Scientist: A tryptophan sits on a strand in the binding site of our target, a BrnT family toxin from an unclassified Paracoccus. The binder is an antibody Fv, numbered sequentially along each chain.

Target sequence: MVFGDQVFEDDNHLIIPSIREIDGEERFKVVGIVGEKLFTGVFVWRGERPRFISVRRSNKGEEKAYRTAC

Starting design: VH: QVQLVQSGAEVKKPGSSVKVSCKASGDKVLLLIISWVRQAPGQGLEWMGGIYMAIGTTNYAPKFQDTVTITADKSTNTVYMEMRSLRSEDTAVYYCASLRPGLTRRWALDPWGQGTLVTVSS VL: QSALTQPASVSGSPGQSITISCTGTSSDIGRYNFVSWYQQHPGKAPKLMIFDVSKRPSGVSNRFSGSKSGNTASLTISGLQVEDEADYYCSSYRPSTISAVFGGGTKLTVL

Backbone model:
Amino acid sequence: MVFGDQVFEDDNHLIIPSIREIDGEERFKVVGIVGEKLFTGVFVWRGERPRFISVRRSNKGEEKAYRTAC
Amino acid sequence: QVQLVQSGAEVKKPGSSVKVSCKASGDKVLLLIISWVRQAPGQGLEWMGGIYMAIGTTNYAPKFQDTVTITADKSTNTVYMEMRSLRSEDTAVYYCASLRPGLTRRWALDPWGQGTLVTVSS
Amino acid sequence: QSALTQPASVSGSPGQSITISCTGTSSDIGRYNFVSWYQQHPGKAPKLMIFDVSKRPSGVSNRFSGSKSGNTASLTISGLQVEDEADYYCSSYRPSTISAVFGGGTKLTVL
Repeated sequence: MVFGDQVFEDDNHLIIPSIREIDGEERFKVVGIVGEKLFTGVFVWRGERPRFISVRRSNKGEEKAYRTAC
Repeated sequence: QVQLVQSGAEVKKPGSSVKVSCKASGDKVLLLIISWVRQAPGQGLEWMGGIYMAIGTTNYAPKFQDTVTITADKSTNTVYMEMRSLRSEDTAVYYCASLRPGLTRRWALDPWGQGTLVTVSS
Repeated sequence: QSALTQPASVSGSPGQSITISCTGTSSDIGRYNFVSWYQQHPGKAPKLMIFDVSKRPSGVSNRFSGSKSGNTASLTISGLQVEDEADYYCSSYRPSTISAVFGGGTKLTVL
């Protein structure tokens, strides 16, 4: 099981702001390597901490964005 | 850490175009969001537009959407702002400024480039 | 365009405290905490003084503090010094559109 904080440990993590807004709060994605695989955490900010909604394997678009940034 | 160095001052005639560069150096510069902000003499700061280098997404303030194009060359870590159809009121200092999205919520512009004076006159 | 409203000028004497206001809407100030403040001396690029409403970058004096209430953000400078005389801008950032707006600026005079 991969926890969202592990995705932020990748020094090359990519933050993607989401256009979608629910309950007046913008959602964000963080894409990063955990172990040897790319994961995407979907989160909102609660104060100074991210609150993760989900953590999943990155899809093709997210993987492309991450590798293009490298 | 991150430095932004801009191209030199320009003198242009009305109706012409100008293209200002902003070269980023430092750690992980492809993860930066680069904004362009102008300041006419004696006036305030005015956000023009920005580009997220990692994903290529751009956005512009409505006032500039038809006359400004922001591009990036990832091989040289350089962002360009081109303004077309110049008018005398476009005389201003043009700044680039950056932010890096990350775990800390620093959604603010730091650092800034040194500024580029563009003078538009006959 | 200036969507954020600041007073055109404020003044104070050395050693006093002053506050600069920045009023916007729920979509730029009230709902989100992506508010920052910049100091600009004549002929120089702006310098980030406050981010995330109330946080200071490394190297910025603790005489500078920020807060917000409702749709109004505030910058407070305590122990006012002559070198604080500058223009001050508030700004809000919107990550979803990769965009910022600035206030009109406030000229601080130290008498």

Colleague: Every structure here is a prediction, and each effect on binding is inferred from how the modelled interface scores, with nothing measured. Each mutant is made from the best design so far, the template, and compared with it.

Scientist: What happens with VH Y52→M and VL P95→E?

Colleague: The tyrosine lies against target L14, I15 and P17 and hydrogen-bonds to the I15 backbone, while the proline rests on target F28. The mutant scores below the template. It cannot be placed reliably on the target, so no contacts explain why.

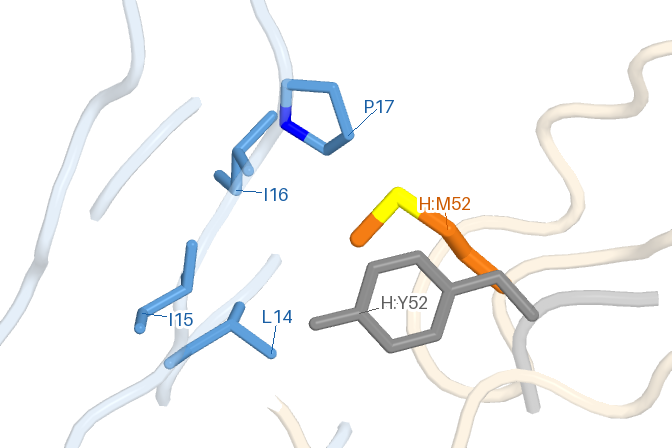
VH Y52→M near target L14, I15, I16 and P17, with the old side chain gray, the new one orange and target residues blue. In every panel, a dashed line is a polar contact in that particular model; the text goes by what most predictions agree on, which may be fewer bonds.

Scientist: And VH L30→I and Y52→R with VL P95→F?

Colleague: These alter the same two positions, plus a leucine touching target A69. The mutant scores far below the template, again without a trustworthy pose, and no single substitution can be blamed.

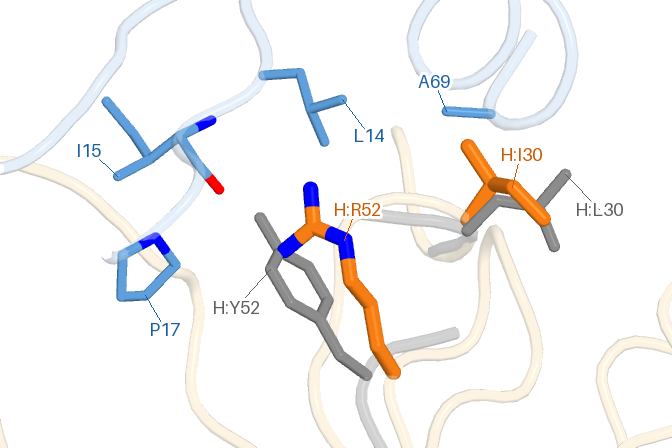
VH Y52→R and L30→I, laid onto the earlier design's pose, near target L14, I15, P17 and A69.

Scientist: What about VH P101→V and L103→F with VL F34→D?

Colleague: The proline contacts target I15, the leucine meets target F8 and P50, and VL F34 has no steady partner. A weaker binder is expected. The valine adds target F28, and the new phenylalanine adds target R49 and a backbone hydrogen bond to the tryptophan, W45. These gains leave the decline unexplained.

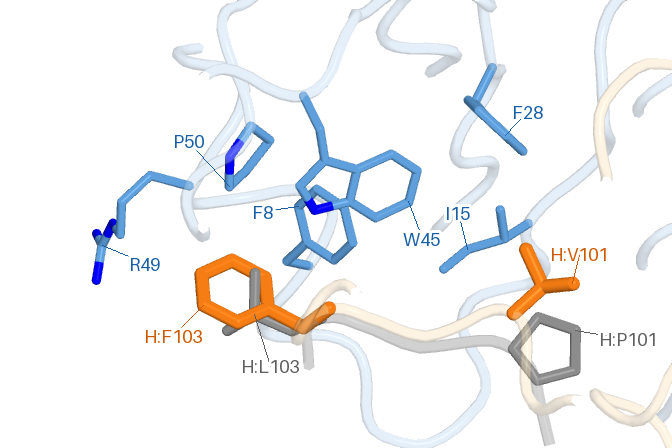
VH L103→F and P101→V near target F8, I15, F28, W45, R49 and P50.

Scientist: What does VH L31→K do alone?

Colleague: The leucine touches target N12. The mutant scores above the template and replaces it. Lysine hydrogen-bonds to the backbone of target N12 and H13 and also reaches L14 and A69. This spot probably suits a side chain that combines a nonpolar stem with a hydrogen-bond donor.

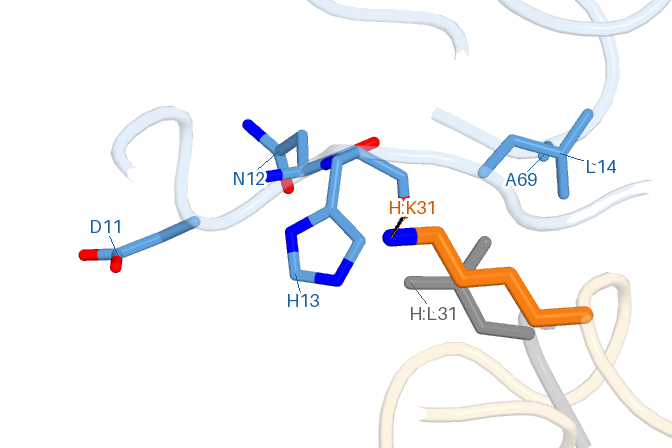
VH L31→K near target N12, H13, L14 and A69.

Scientist: How about VH G102→R and L103→P with VL P95→L?

Colleague: The glycine grazes target I15 and W45, VH L103 meets target F8 and P50, and VL P95 now contacts target P17, E26 and F28. This is expected to be a stronger binder, and all three substitutions carry forward. VH P103 sits against target F8 and H13 and makes a backbone hydrogen bond to W45, while VL L95 covers target F28 and W45. VH W107 also meets that tryptophan, and VH R102 makes only light contact. Enclosing the large ring may help, as may proline's stiffening of the loop, but this mutant cannot separate the effects.

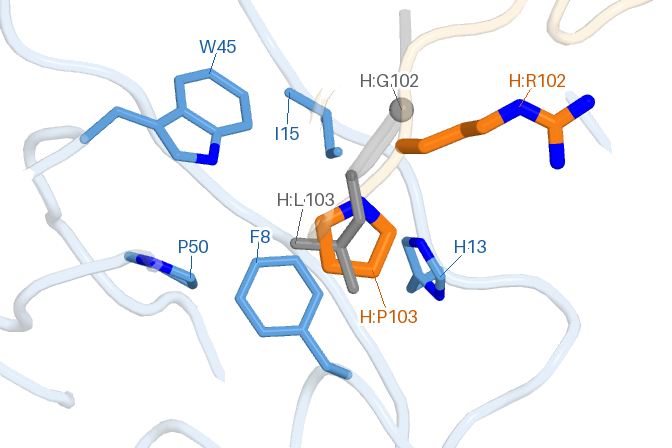
VH L103→P and G102→R near target F8, H13, I15, W45 and P50.

Scientist: And VL Y32→D?

Colleague: The tyrosine only brushes target G24 in this template. The mutant scores below it. Aspartate grazes target W45, which loses its bond to VH P103 and its contact with VL L95. The tyrosine may therefore support its neighbors' fit.

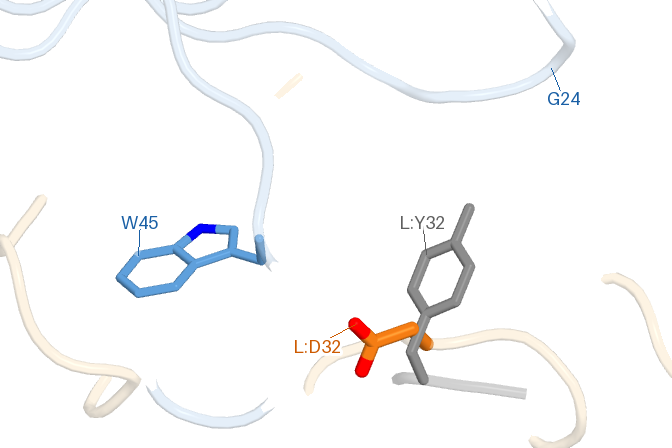
VL Y32→D near target G24 and W45.

Scientist: What comes of VH R105→G?

Colleague: This CDR-H3 arginine lies against target W45 and hydrogen-bonds to the G47 backbone. A much weaker binder is expected. Glycine keeps neither interaction, and the VH P103 bond and VL L95 contact with W45 also go. Arginine's flat, charged tip suits aromatic rings and plausibly organizes this patch.

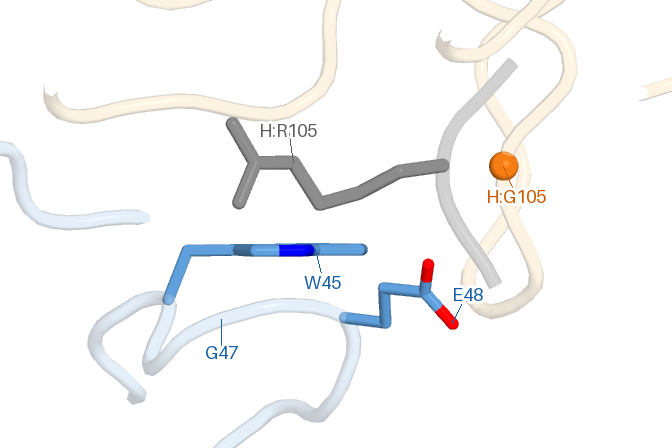
VH R105→G near target W45, G47 and E48.

Scientist: What about VH K31→R with VH R106→S?

Colleague: The lysine now touches target N12 and bonds to its backbone, while VH R106 has no stable target contact. The pair scores below the template. The new arginine bonds to the backbone of target N12, H13 and A69, so extra hydrogen bonds do not guarantee a gain. The cause is unclear.

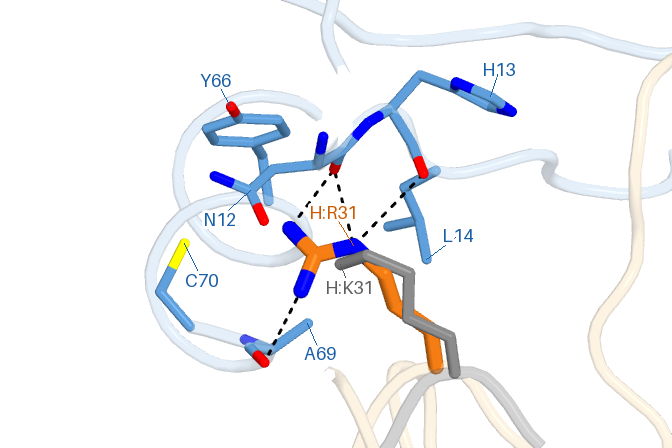
VH K31→R near target N12, H13, L14 and A69.

Scientist: Suppose VH K31→R comes with VH L30→F and VL T97→S?

Colleague: Besides the lysine at target N12, this changes the leucine on target A69 and a threonine with no steady partner. It is expected to bind more weakly. Arginine bonds to the N12 and A69 backbones, but phenylalanine only skims target T68 and A69, perhaps fitting that helix less well.

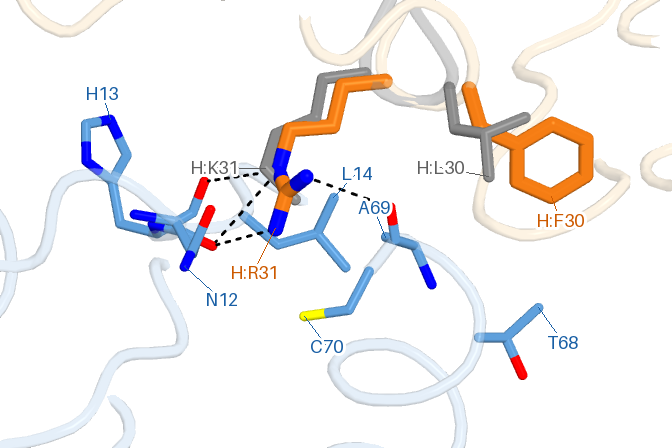
VH K31→R and L30→F near target N12, T68 and A69.

Scientist: And VH L30→I with VL Y32→R and F34→I?

Colleague: The leucine rests on target A69, the tyrosine brushes target G24, and the phenylalanine lacks a regular contact. The mutant scores below the template. VH I30 keeps A69, VL R32 gains a salt bridge to target E26, and VL I98 leaves target P17. The contacts give no clear cause.

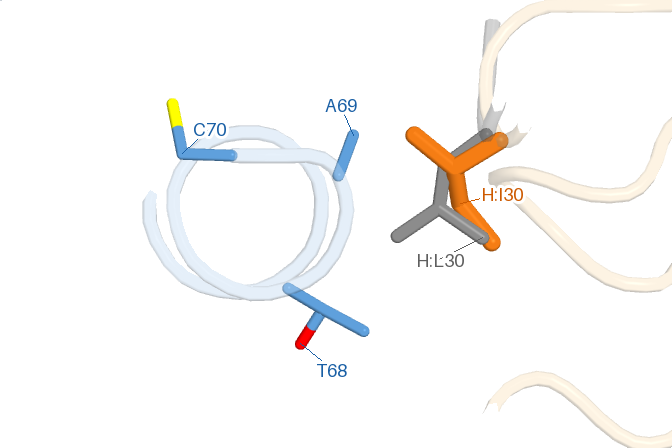
VH L30→I near target T68, A69 and C70.

Scientist: What about VH K31→R with VL R31→G?

Colleague: The lysine holds target N12, and the VL arginine just reaches target G24. A weaker binder is expected. Glycine has no steady contact, while VH R31 bonds to the backbone of target N12, H13 and A69. Every mutant with that arginine so far scores below the template, though always alongside other substitutions.

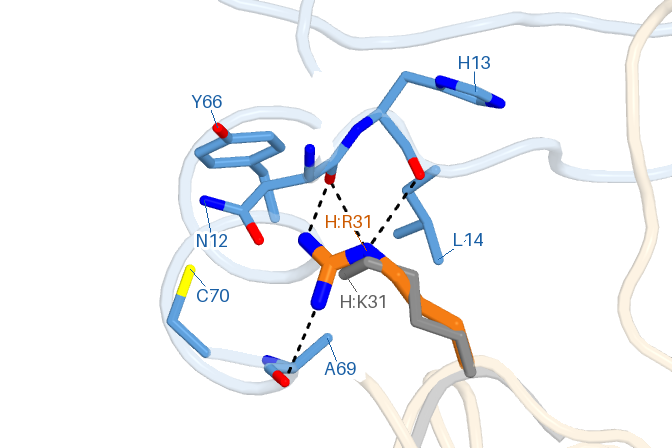
VH K31→R near target N12, H13, L14 and A69.

Scientist: How does VH L30→F fare with VL R94→N and S96→K?

Colleague: The leucine touches target A69. In CDR-L3, the arginine grazes target E26, while the serine hydrogen-bonds to it and contacts target F28. The mutant scores far below the template. Phenylalanine meets target A69 and C70, asparagine skims E26, and lysine touches E26 without the hydrogen bond. Contacts with target W45 also loosen. A small donor may fit here better than a long cation, although that substitution is not isolated.

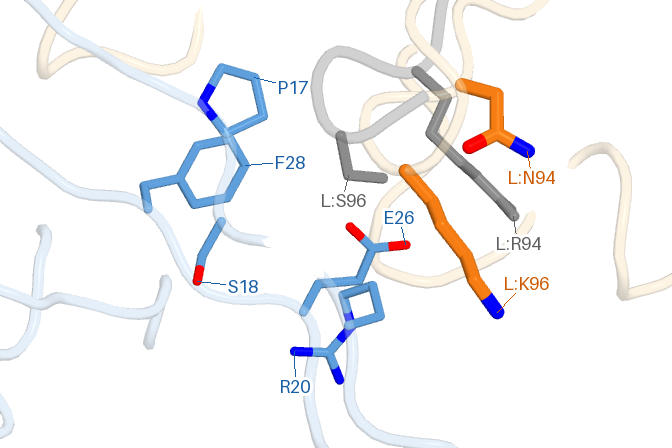
VL S96→K and R94→N near target E26 and F28.

Scientist: And VH Y52→F with VL K55→I?

Colleague: The tyrosine contacts target I15 and P17 and bonds to the I15 backbone, and the lysine forms a salt bridge with target E48. This is expected to be a much weaker binder. Phenylalanine lies against target L14, I16 and P17 but has no hydroxyl for the bond, and isoleucine loses the bridge. Either polar loss could be responsible.

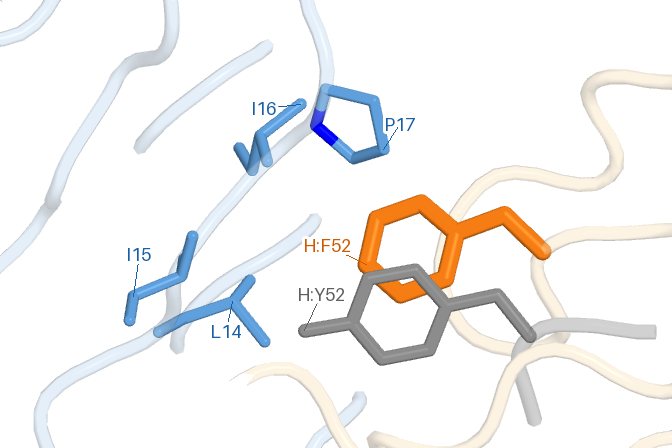
VH Y52→F near target L14, I15, I16 and P17.

Scientist: What about VH K31→Y with VL R31→H?

Colleague: The lysine bonds to the target's N12 backbone, and the arginine brushes target G24. This mutant scores above the template and takes its place. Tyrosine keeps the bond and adds target L14 and A69, histidine has no steady contact, and VH K28 gains a bond to the target's D11 backbone. A rigid ring may cover this surface at less cost than flexible lysine or arginine, but the credit belongs to the pair.

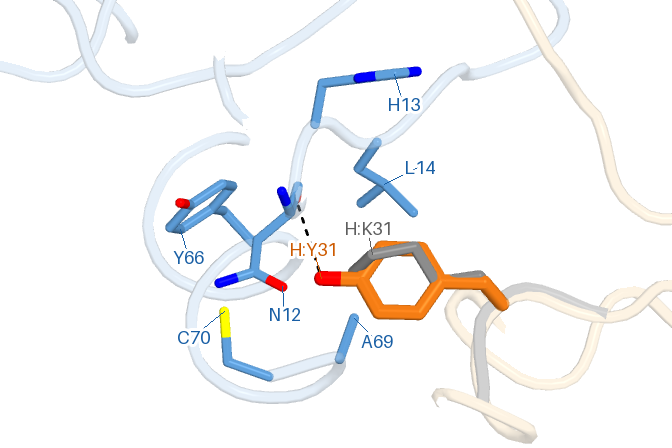
VH K31→Y near target N12, H13, L14 and A69.

Scientist: What does VH I55→T do?

Colleague: This CDR-H2 isoleucine lightly touches target L14, I16, P17 and A65. The mutant scores far below the template. Threonine still grazes I16 and A65, so the contacts hardly account for so large a drop. Possibly its hydroxyl is poorly tolerated beside this nonpolar patch.

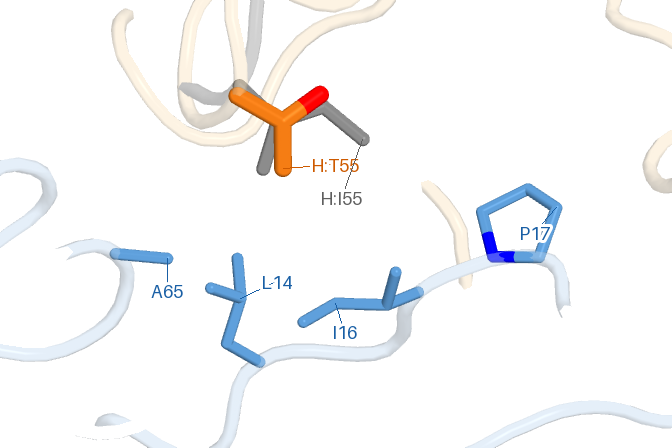
VH I55→T near target L14, I16, P17 and A65.

Scientist: And VL Y32→S, F34→N and K55→A?

Colleague: The tyrosine skims target G24, the phenylalanine has no steady partner, and the lysine pairs with target E48. Weaker binding is expected. None of the replacements holds a target contact, and the lost salt bridge is a plausible contributor.

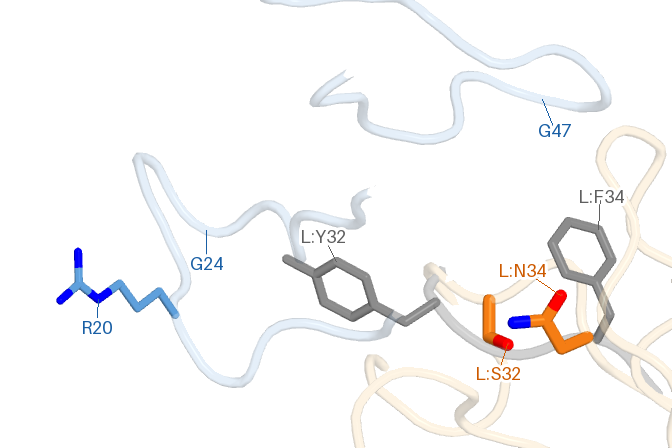
VL Y32→S and F34→N near target R20, G24 and G47.

Scientist: What happens with VH R102→G?

Colleague: This restores the starting glycine where arginine grazes target I15 and W45. It scores below the template. Glycine makes only glancing contacts, and VH P103 loses target H13. The arginine thus contributes in this background, perhaps by shaping the loop.

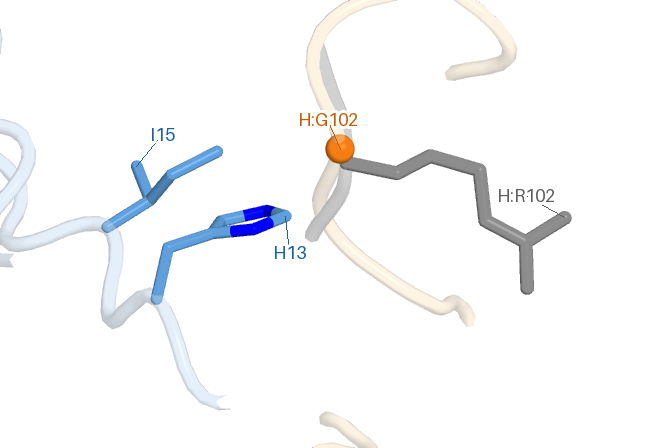
VH R102→G near target H13 and I15.

Scientist: Which design comes out best overall?

Colleague: The one carrying VH L31→Y, G102→R and L103→P with VL R31→H and P95→L. It scores far above the start, and its interface is predicted with confidence.

Final design: VH: QVQLVQSGAEVKKPGSSVKVSCKASGDKVLYLIISWVRQAPGQGLEWMGGIYMAIGTTNYAPKFQDTVTITADKSTNTVYMEMRSLRSEDTAVYYCASLRPRPTRRWALDPWGQGTLVTVSS VL: QSALTQPASVSGSPGQSITISCTGTSSDIGHYNFVSWYQQHPGKAPKLMIFDVSKRPSGVSNRFSGSKSGNTASLTISGLQVEDEADYYCSSYRLSTISAVFGGGTKLTVL

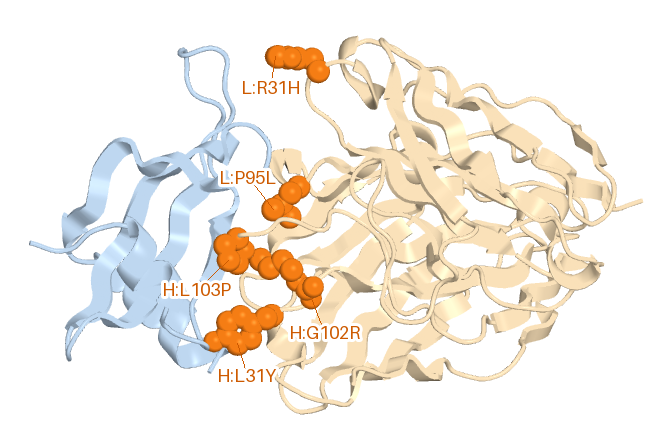
The final complex, with the target pale blue, the binder pale orange and side chains that differ from the start as orange spheres.

Scientist: So what does this target want from a binder?

Colleague: The predictions favor surrounding target W45 with VH R105, VH W107 and a nonpolar VL L95, plus a backbone bond from VH P103, with VH R102 beside it. Along target N12 to P17, they favor tyrosines at VH 31 and 52, which both cover the surface and bond to its backbone, and a hydrophobic VH I55. The target's acidic residues call for polar partners: VL K55 for E48, and VL R94 and a small VL S96 for E26.

They disfavor glycine at VH 102 or 105, threonine at VH 55 and aspartate at VL 32. With less certainty, since the substitutions come in groups, they also disfavor arginine at VH 31 and replacing VH Y52, VL K55 or VL S96. Added contacts alone do not ensure stronger predicted binding, and a residue that only grazes the target can still be worth keeping.